# Mutating a minibinder against a DUF5615 domain-containing protein

The target is a DUF5615 domain-containing protein from Rhodobacterales.

Target sequence: MKFLIDECLSIALVELAIEAGHVESAHVTRRGMQGWKDHQLMHAIIDDDWTLVTRNSDDFRPRSGSTSQTPCYLGQSLHAGLVCLNLPTGSGRDGQIQYFQTALKFIGNPGDLVNKVLEVDPSPENVEQVVLRIYDFPDDKV

Starting binder: SRRPPLSEEEEEAIIDELHREANAELRARGRRPIPREDFARRRERVVAEFRARNPELDGELGPRDYVVAPDLIIIRAPRAGATRRPAQ

Folding the sequences together gives this model.
């Protein structure tokens, strides 16, 4: 897979993706995308088949029951996936590494997140765990 | 903690619990519930596929760590690189 690490996440996450076998992964700052508006970033993500990794999840996927077109993945019929690292408040580089490593272990290599969102959340029951949620997006309403 | 292998009855009870959890998540999303037989079959396939793709995770995940529905997978996993307590 080709992970694109969002501006607010550490460049160290690119090394984790490469070590896991995702050798074309990059950080937005090394692709000349730093400071881009969300719609510009979304255009590049779709055109180049990037799998975005972000901690600003509400900018990209809707919350439950959302009807807004503000989230960037809303209205995308085909995409290479979204990884949401929903870190606890105040989490730094070490927390980012732990959450993304956990995600990479479950994605595998080569991995596939086409039309899926992967959420990594803290576990309310156990601070030593995370909760991974993988779901289809767009939501397939029958 | 280490514990003995689960009996078949204990495993079936866990599957029933996970099935209820999956349907609660589907209901919260405005989706139809999944029948138990369909839940169990889909879960078995998804778990097998995930384990085949992630062989280094063999033995790290138990029956309660997978909740699987038609459009939703929930996995409860040890946080990678988490600080381990000396006492277990």
């Amino acid at each position: 897979m080709k992970f694109l690490i969002d501006e607010c996440l550490s460049i160290a996450l690119v090394e984790l993706a490469i070590e896991a076998g995702h050798v074309e992964s990059a950080h937005v700052t090394r692709r000349g995308m730093q400071g881009w508006k969300d719609h510009q970033l979304m255009h590049a993500i779709i055109d180049d088949d990037w799998t975005l990794v972000t901690r600003n999840s509400d900018d990209f996927r809707p919350r439950s029951g959302s009807t807004s077109q503000t989230p960037c993945y809303l209205g995308q019929s085909l995409h290479a996936g979204l990884v949401c690292l929903n870190l606890p408040t105040g989490s730094g580089r070490d927390g980012q590494i732990q959450y993304f490593q956990t995600a990479l272990k479950f994605i595998g290599n080569p991995g596939d997140l086409v039309n899926k969102v992967l959420e990594v959340d803290p576990s309310p029951e156990n601070v030593e765990q995370v909760v991974l949620r993988i779901y289809d997006f767009p939501d397939d309403k029958v | 903690s280490r514990r003995p292998p689960l009996s078949e009855e204990e495993e079936e009870a866990i599957i029933d619990e996970l099935h209820r959890e999956a349907n609660a998540e589907l209901r919260a999303r405005g989706r139809r519930p999944i029948p138990r037989e369909d839940f169990a079959r889909r879960r078995e396939r998804v778990v097998a596929e995930f384990r085949a793709r992630n062989p280094e995770l063999d033995g790290e995940l138990g029956p309660r760590d997978y909740v699987v529905a038609p459009d939703l997978i929930i996995i409860r996993a040890p946080r990678a690189g988490a600080t381990r307590r000396p006492a277990q």

Every structure and binding effect described here comes from computation, not measurement.

## Round 1: Ile75→Thr

Binder Ile75, in the second strand, packs against target Phe106 and Leu132 and hydrogen-bonds to Leu132, backbone to backbone. With threonine introduced, predicted affinity falls, so the starting design stays.

The variant has no reliable modelled pose. Threonine is branched like isoleucine, but smaller and polar, which probably suits this greasy patch poorly.

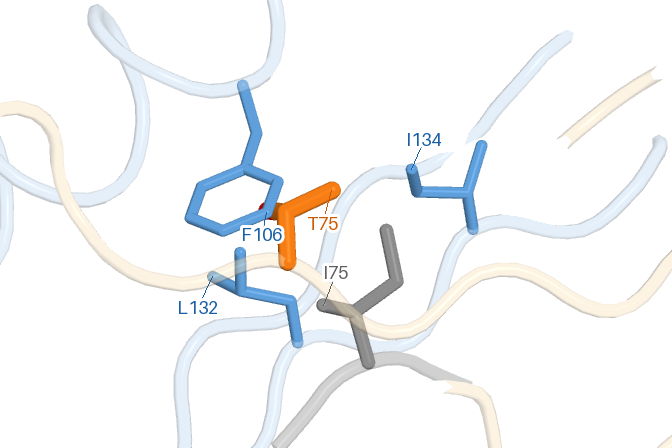
Ile75→Thr laid onto the earlier design's pose near target Phe106, Leu132 and Ile134, with the old side chain gray, the new one orange and target residues blue. Dashes in these pictures mark polar contacts in a single prediction; the text goes by what most predictions agree on, which may be fewer bonds.

## Round 2: Leu61→Phe + Ile75→Tyr

Binder Leu61 is a loop residue with no steady target contact, while Ile75 rests on target Phe106 and Leu132. Compared with the starting design, this variant is predicted to bind worse and is dropped.

Again, the binder cannot be placed with confidence. Tyrosine may be too bulky for the site, though Phe61 could also contribute.

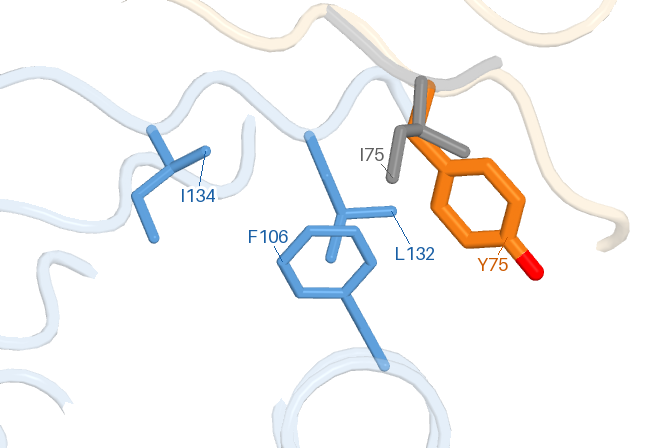
Ile75→Tyr beside target Phe106, Leu132 and Ile134.

## Round 3: Pro70→Gly + Ile73→Leu

Binder Pro70 sits in a loop without steady target contact, and strand residue Ile73 shares a backbone hydrogen bond with target Ile134. The pair is predicted to be highly beneficial for binding, and the variant becomes the best design so far.

Leu73 keeps the hydrogen bond and now also packs against Ile134, while Gly70 makes no lasting contact. Binder Glu60 gains a salt bridge to target Lys105, and binder Leu72 and Ala80 settle against target Arg133 and Gln98, respectively. Binder Ile74 stops packing on Arg133, and binder Arg79 loses its salt bridge to target Glu128.

Leucine may reach the hydrophobic surface better, and a flexible glycine may let the strand reseat. Neither mutation is tested alone, so the credit cannot be divided.

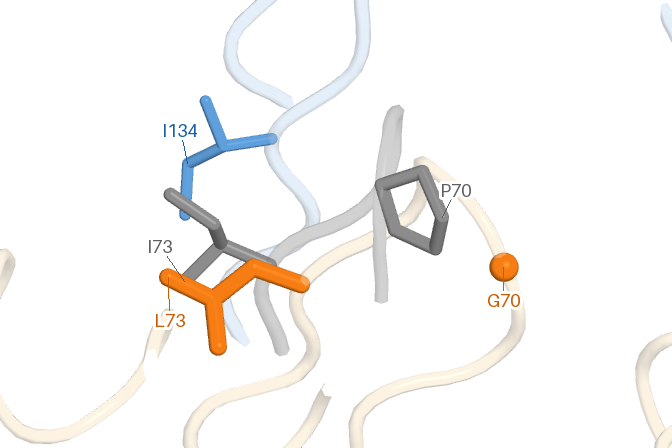
Ile73→Leu and Pro70→Gly, with target Ile134.

## Round 4: Arg76→Trp + Gly81→Asn

Binder Arg76, on the strand, only grazes target Gln129 and Val130, and loop residue Gly81 has no steady contact. Relative to the best design so far, these mutations greatly weaken the predicted association and are discarded.

Trp76 packs on target Val131, and Asn81 brushes target Gln98. Binder Asp71 moves against target Asp136, while binder Ala82 comes off target Glu128. Bringing like charges together or losing glycine's flexibility might outweigh the new packing.

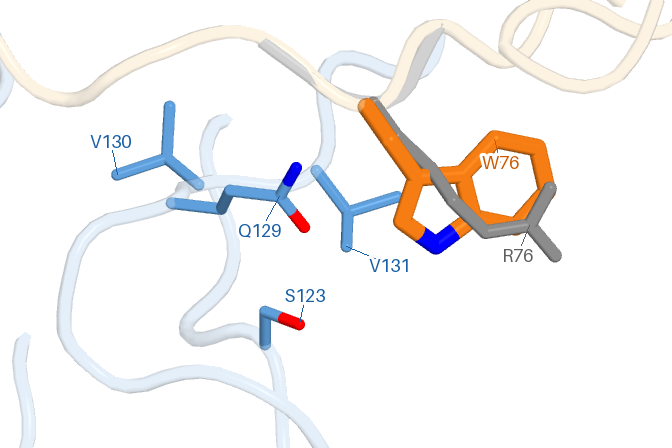
Arg76→Trp among target Ser123, Gln129, Val130 and Val131.

## Round 5: Tyr66→Ile

Binder Tyr66 lies in the first strand and has no consistent contact with the target. With isoleucine in its place, predicted affinity rises. Ile66 joins Gly70 and Leu73 in the best design so far.

Ile66 makes no steady contact either, so the interface does not explain the gain. Isoleucine favors strands and may help the binder's own fold.

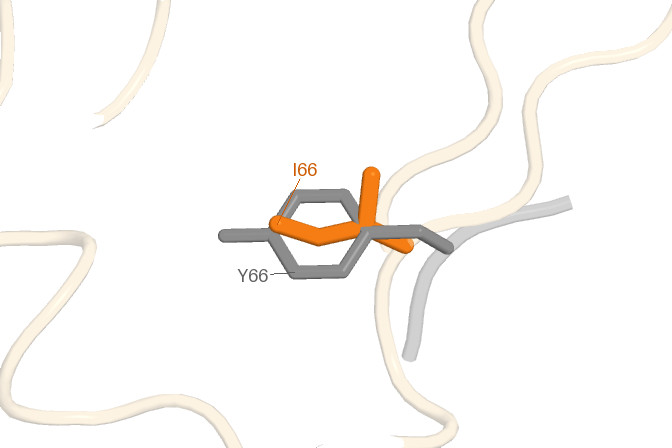
Tyr66→Ile, with no target residue close enough to draw.

## Round 6: Leu72→Trp + Ile74→Trp

On the binder's second strand, Leu72 packs against target Arg133 and Tyr135, and Ile74 lightly touches target Val131, Leu132 and Arg133. The variant's computed binding is far worse than that of the best design so far, and it is set aside.

No dependable pose emerges. These side chains share one face of the strand, where two large indole rings could crowd each other or the target.

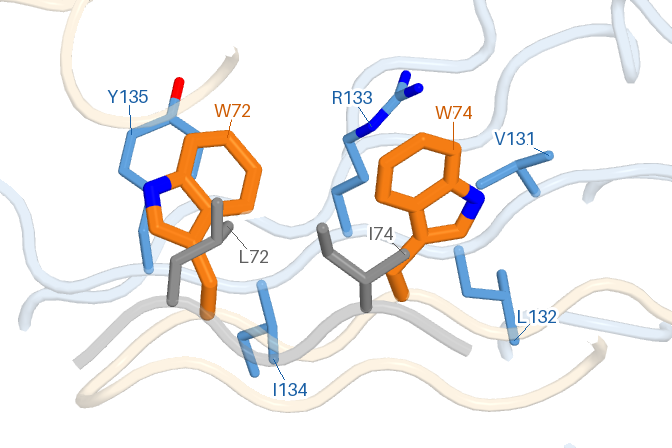
Leu72→Trp and Ile74→Trp along target Val131 through Tyr135.

## Round 7: Arg31→Val + Leu57→Phe

Binder loop residue Arg31 forms a salt bridge with target Asp139 and leans on target Lys141. Leu57, in the binder's third helix, packs against target Lys105 and Phe106. This combination is predicted to be very detrimental to binding and is not kept.

The modelled placement is uncertain. Valine cannot form the salt bridge, and phenylalanine may overfill the space beside Phe106. Either could be responsible.

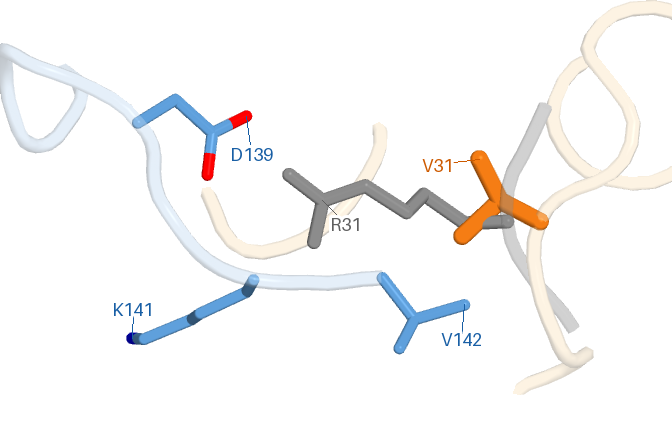
Arg31→Val laid onto the earlier design's pose near target Asp139, Lys141 and Val142.

## Round 8: Ala80→Ser + Ala82→Phe

In the binder loop after the second strand, Ala80 packs on target Gln98 and Gln101, and its backbone hydrogen-bonds to target Thr102. Ala82 just brushes target Glu128. The mutations weaken the predicted association, so both alanines stay.

Ser80 holds the hydrogen bond but loses the packing, and Phe82 lies against target Lys105. Binder Asn54 and Leu73 both lose their packing on target Phe106, suggesting that the new contact comes at the expense of a more valuable patch.

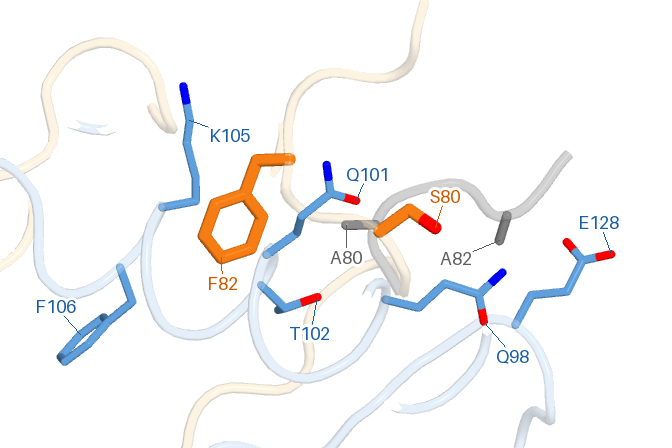
Ala80→Ser and Ala82→Phe near target Gln98, Gln101, Thr102, Lys105, Phe106 and Glu128.

## Round 9: Gly30→Ala

Binder Gly30 precedes Arg31 in a loop and has no steady target contact. With alanine introduced, predicted affinity holds about level, and the mutation is not adopted.

Ala30 makes no lasting contact either. The loop seems to accept a methyl group without benefiting from it.

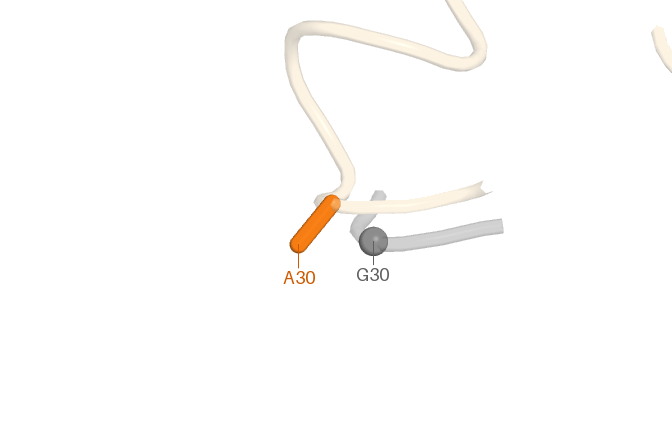
Gly30→Ala, with no target residue near enough to show.

## Round 10: Leu73→Ser + Ile74→Leu

In the best design so far, binder Leu73 packs on target Phe106 and Ile134 and pairs with the Ile134 backbone. Binder Ile74 skims target Val131 through Arg133. The variant's predicted binding is much worse, and it is dropped.

There is no trustworthy pose to inspect. Replacing a hydrophobic contact with small, polar serine is the likelier cause, although the milder change at 74 cannot be cleared.

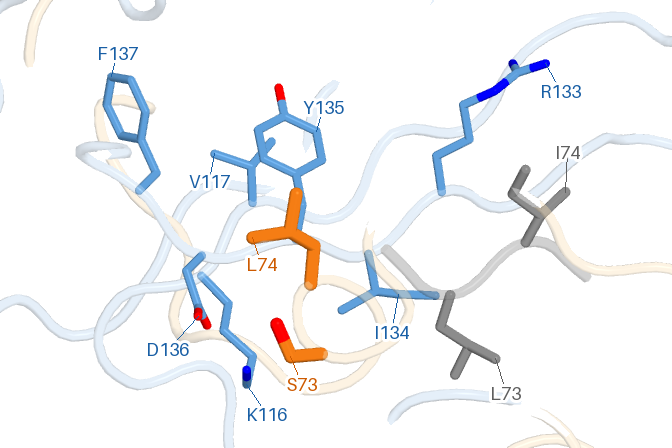
Leu73→Ser and Ile74→Leu laid onto the earlier design's pose, with target Lys116, Val117 and Arg133 through Phe137.

## Round 11: Ala77→Leu

Binder strand residue Ala77 meets target Val130 through a hydrogen bond between their backbones. Leucine here is predicted to be detrimental to binding, so alanine remains.

Leu77 preserves that bond and adds packing on target Thr102, while binder Glu25 gains a salt bridge to target Arg133. However, binder Asn54 and Leu57 lose target Phe106, and binder Ile75 stops packing on target Leu132. The larger side chain probably acts as a wedge.

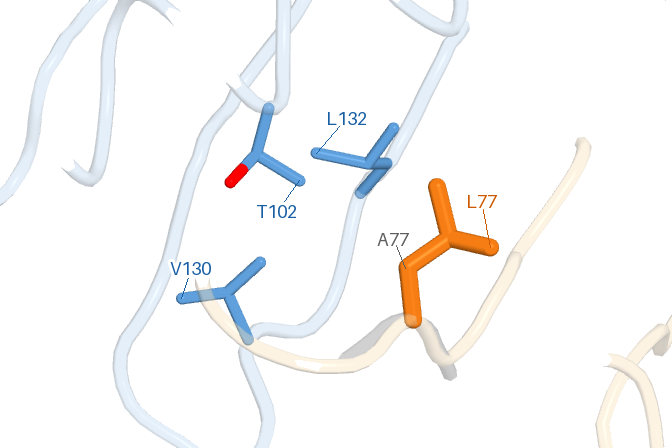
Ala77→Leu beside target Thr102, Val130 and Leu132.

## Round 12: Ala80→Gln

Binder Ala80 rests against target Gln98 and Gln101, with its backbone hydrogen-bonded to target Thr102. Glutamine leaves the predicted association essentially unchanged and is not carried forward.

Gln80 keeps the hydrogen bond and packs on target Gln101, Thr102 and Lys105, giving up Gln98. Binder Asn54 loses target Phe106, and binder Arg79 loses target Tyr99. The gains and losses appear to cancel.

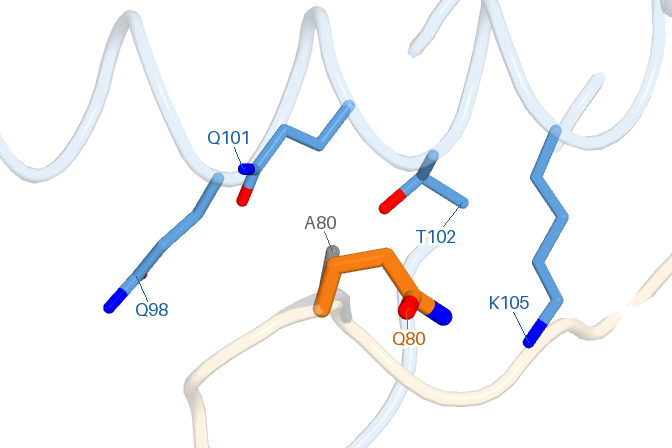
Ala80→Gln among target Gln98, Gln101, Thr102 and Lys105.

## Round 13: Arg53→Lys

Binder Arg53, in the second helix, has no steady target contact. With lysine introduced, predicted affinity stays about the same, and the best design so far stands.

Lys53 also makes no regular contact, and binder Ala80 slips off target Gln98 at little apparent cost. Keeping the positive charge at a peripheral position probably disturbs little.

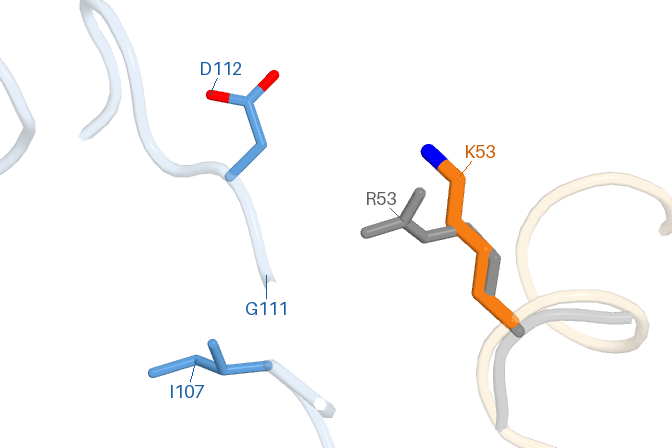
Arg53→Lys with target Ile107, Gly111 and Asp112.

## Round 14: Arg31→Lys + Ala77→Leu

Binder Arg31 pairs with target Asp139 and packs on target Lys141, while binder Ala77 bonds to the target Val130 backbone. This variant's computed binding is worse than that of the best design so far, so neither mutation is kept.

Lys31 retains the salt bridge but loses the packing. Leu77 again touches target Thr102, with the same losses at target Phe106 and Leu132 as in round 11. Leucine alone could therefore account for the decline.

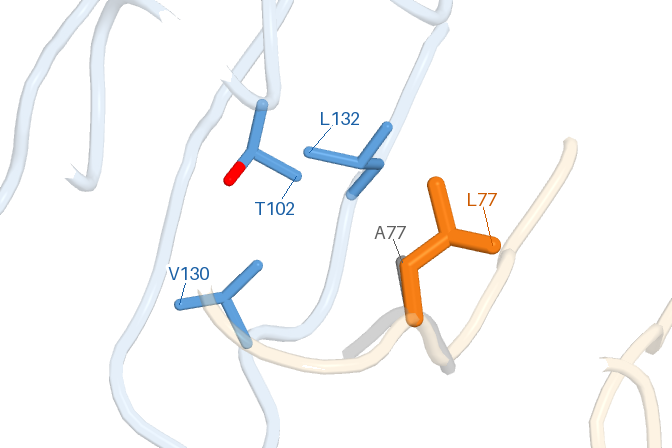
Ala77→Leu with target Thr102, Val130 and Leu132.

## Round 15: Ile75→Met

Binder Ile75 still packs on target Phe106 and Leu132 and pairs with the Leu132 backbone. Methionine is predicted to be strongly detrimental to binding and is discarded.

Met75 keeps all of these contacts, but binder Asn54 and Leu57 lose Phe106, and the salt bridge from binder Glu60 to target Lys105 disappears. Together with the threonine and tyrosine variants, this suggests the site needs isoleucine's compact shape as well as its hydrophobicity.

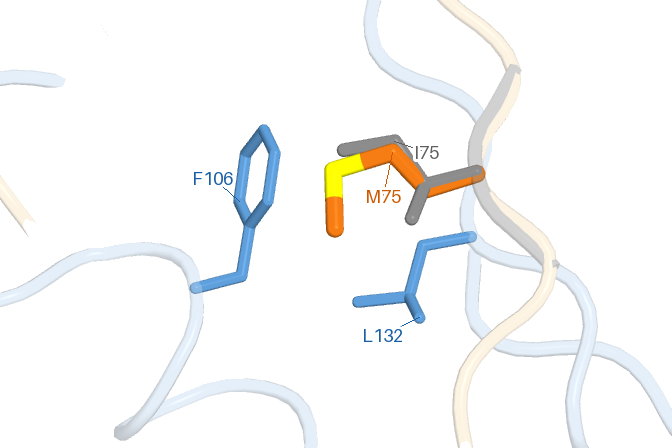
Ile75→Met against target Phe106 and Leu132.

## Round 16: Phe50→Leu + Leu73→Phe

Binder Phe50, in the second helix, and Leu73 both pack on target Phe106, and Leu73 also engages target Ile134. Relative to the best design so far, the swap sharply weakens the predicted association and is not kept.

Leu50 still touches Phe106. Phe73 keeps its packing and backbone bond with Ile134 but no longer packs on Phe106. Exchanging the aromatic and aliphatic side chains may spoil the fit, though their separate effects are unknown.

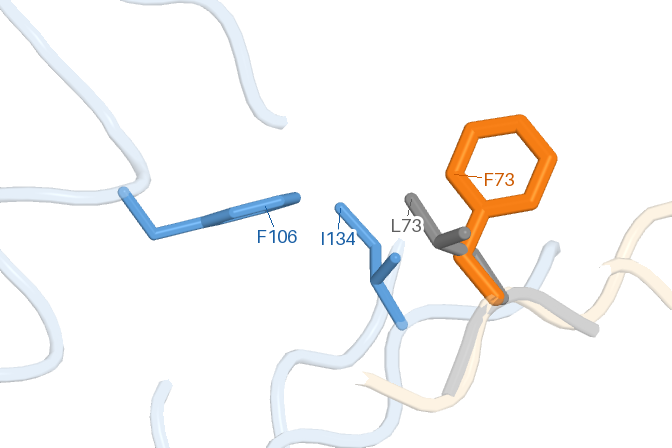
Leu73→Phe beside target Phe106 and Ile134.

## What this target wants from a binder

The best design overall comes from round 5 and carries Tyr66→Ile + Pro70→Gly + Ile73→Leu. It is predicted to bind far better than the start, with a confidently modelled interface.

Final binder: SRRPPLSEEEEEAIIDELHREANAELRARGRRPIPREDFARRRERVVAEFRARNPELDGELGPRDIVVAGDLLIIRAPRAGATRRPAQ

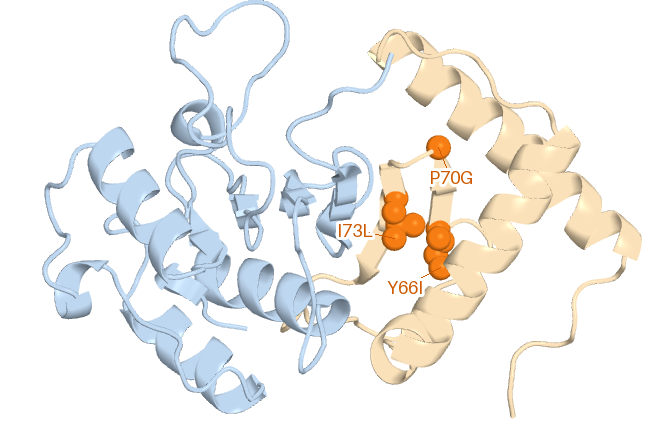
The whole final complex, with the target pale blue, the binder pale orange and side chains that differ from the start as orange spheres.

The predictions favor a binder strand whose backbone pairs with target Ile134, Leu132 and Val130 through positions 73, 75 and 77. The preferred side chains are leucine at 73, isoleucine at 75 and a small alanine at 77. Target Phe106 is the hydrophobic hub, surrounded by binder Phe50, Asn54, Leu57, Leu73 and Ile75.

Around that core, the modelled interface uses a positive residue at 31 for target Asp139, Glu60 for target Lys105, and Leu72 against target Arg133 and Tyr135. Binder Arg79, never mutated here, hydrogen-bonds to target Gln98 and the Val127 and Glu128 backbones. Position 80 accepts alanine or glutamine. Off the interface, the predictions favor Ile66, and Gly70 as tested alongside Leu73.

They argue against polar replacements at 73 and 75, bulky aromatics along the pairing strand, and new contacts gained at the cost of the packing around target Phe106.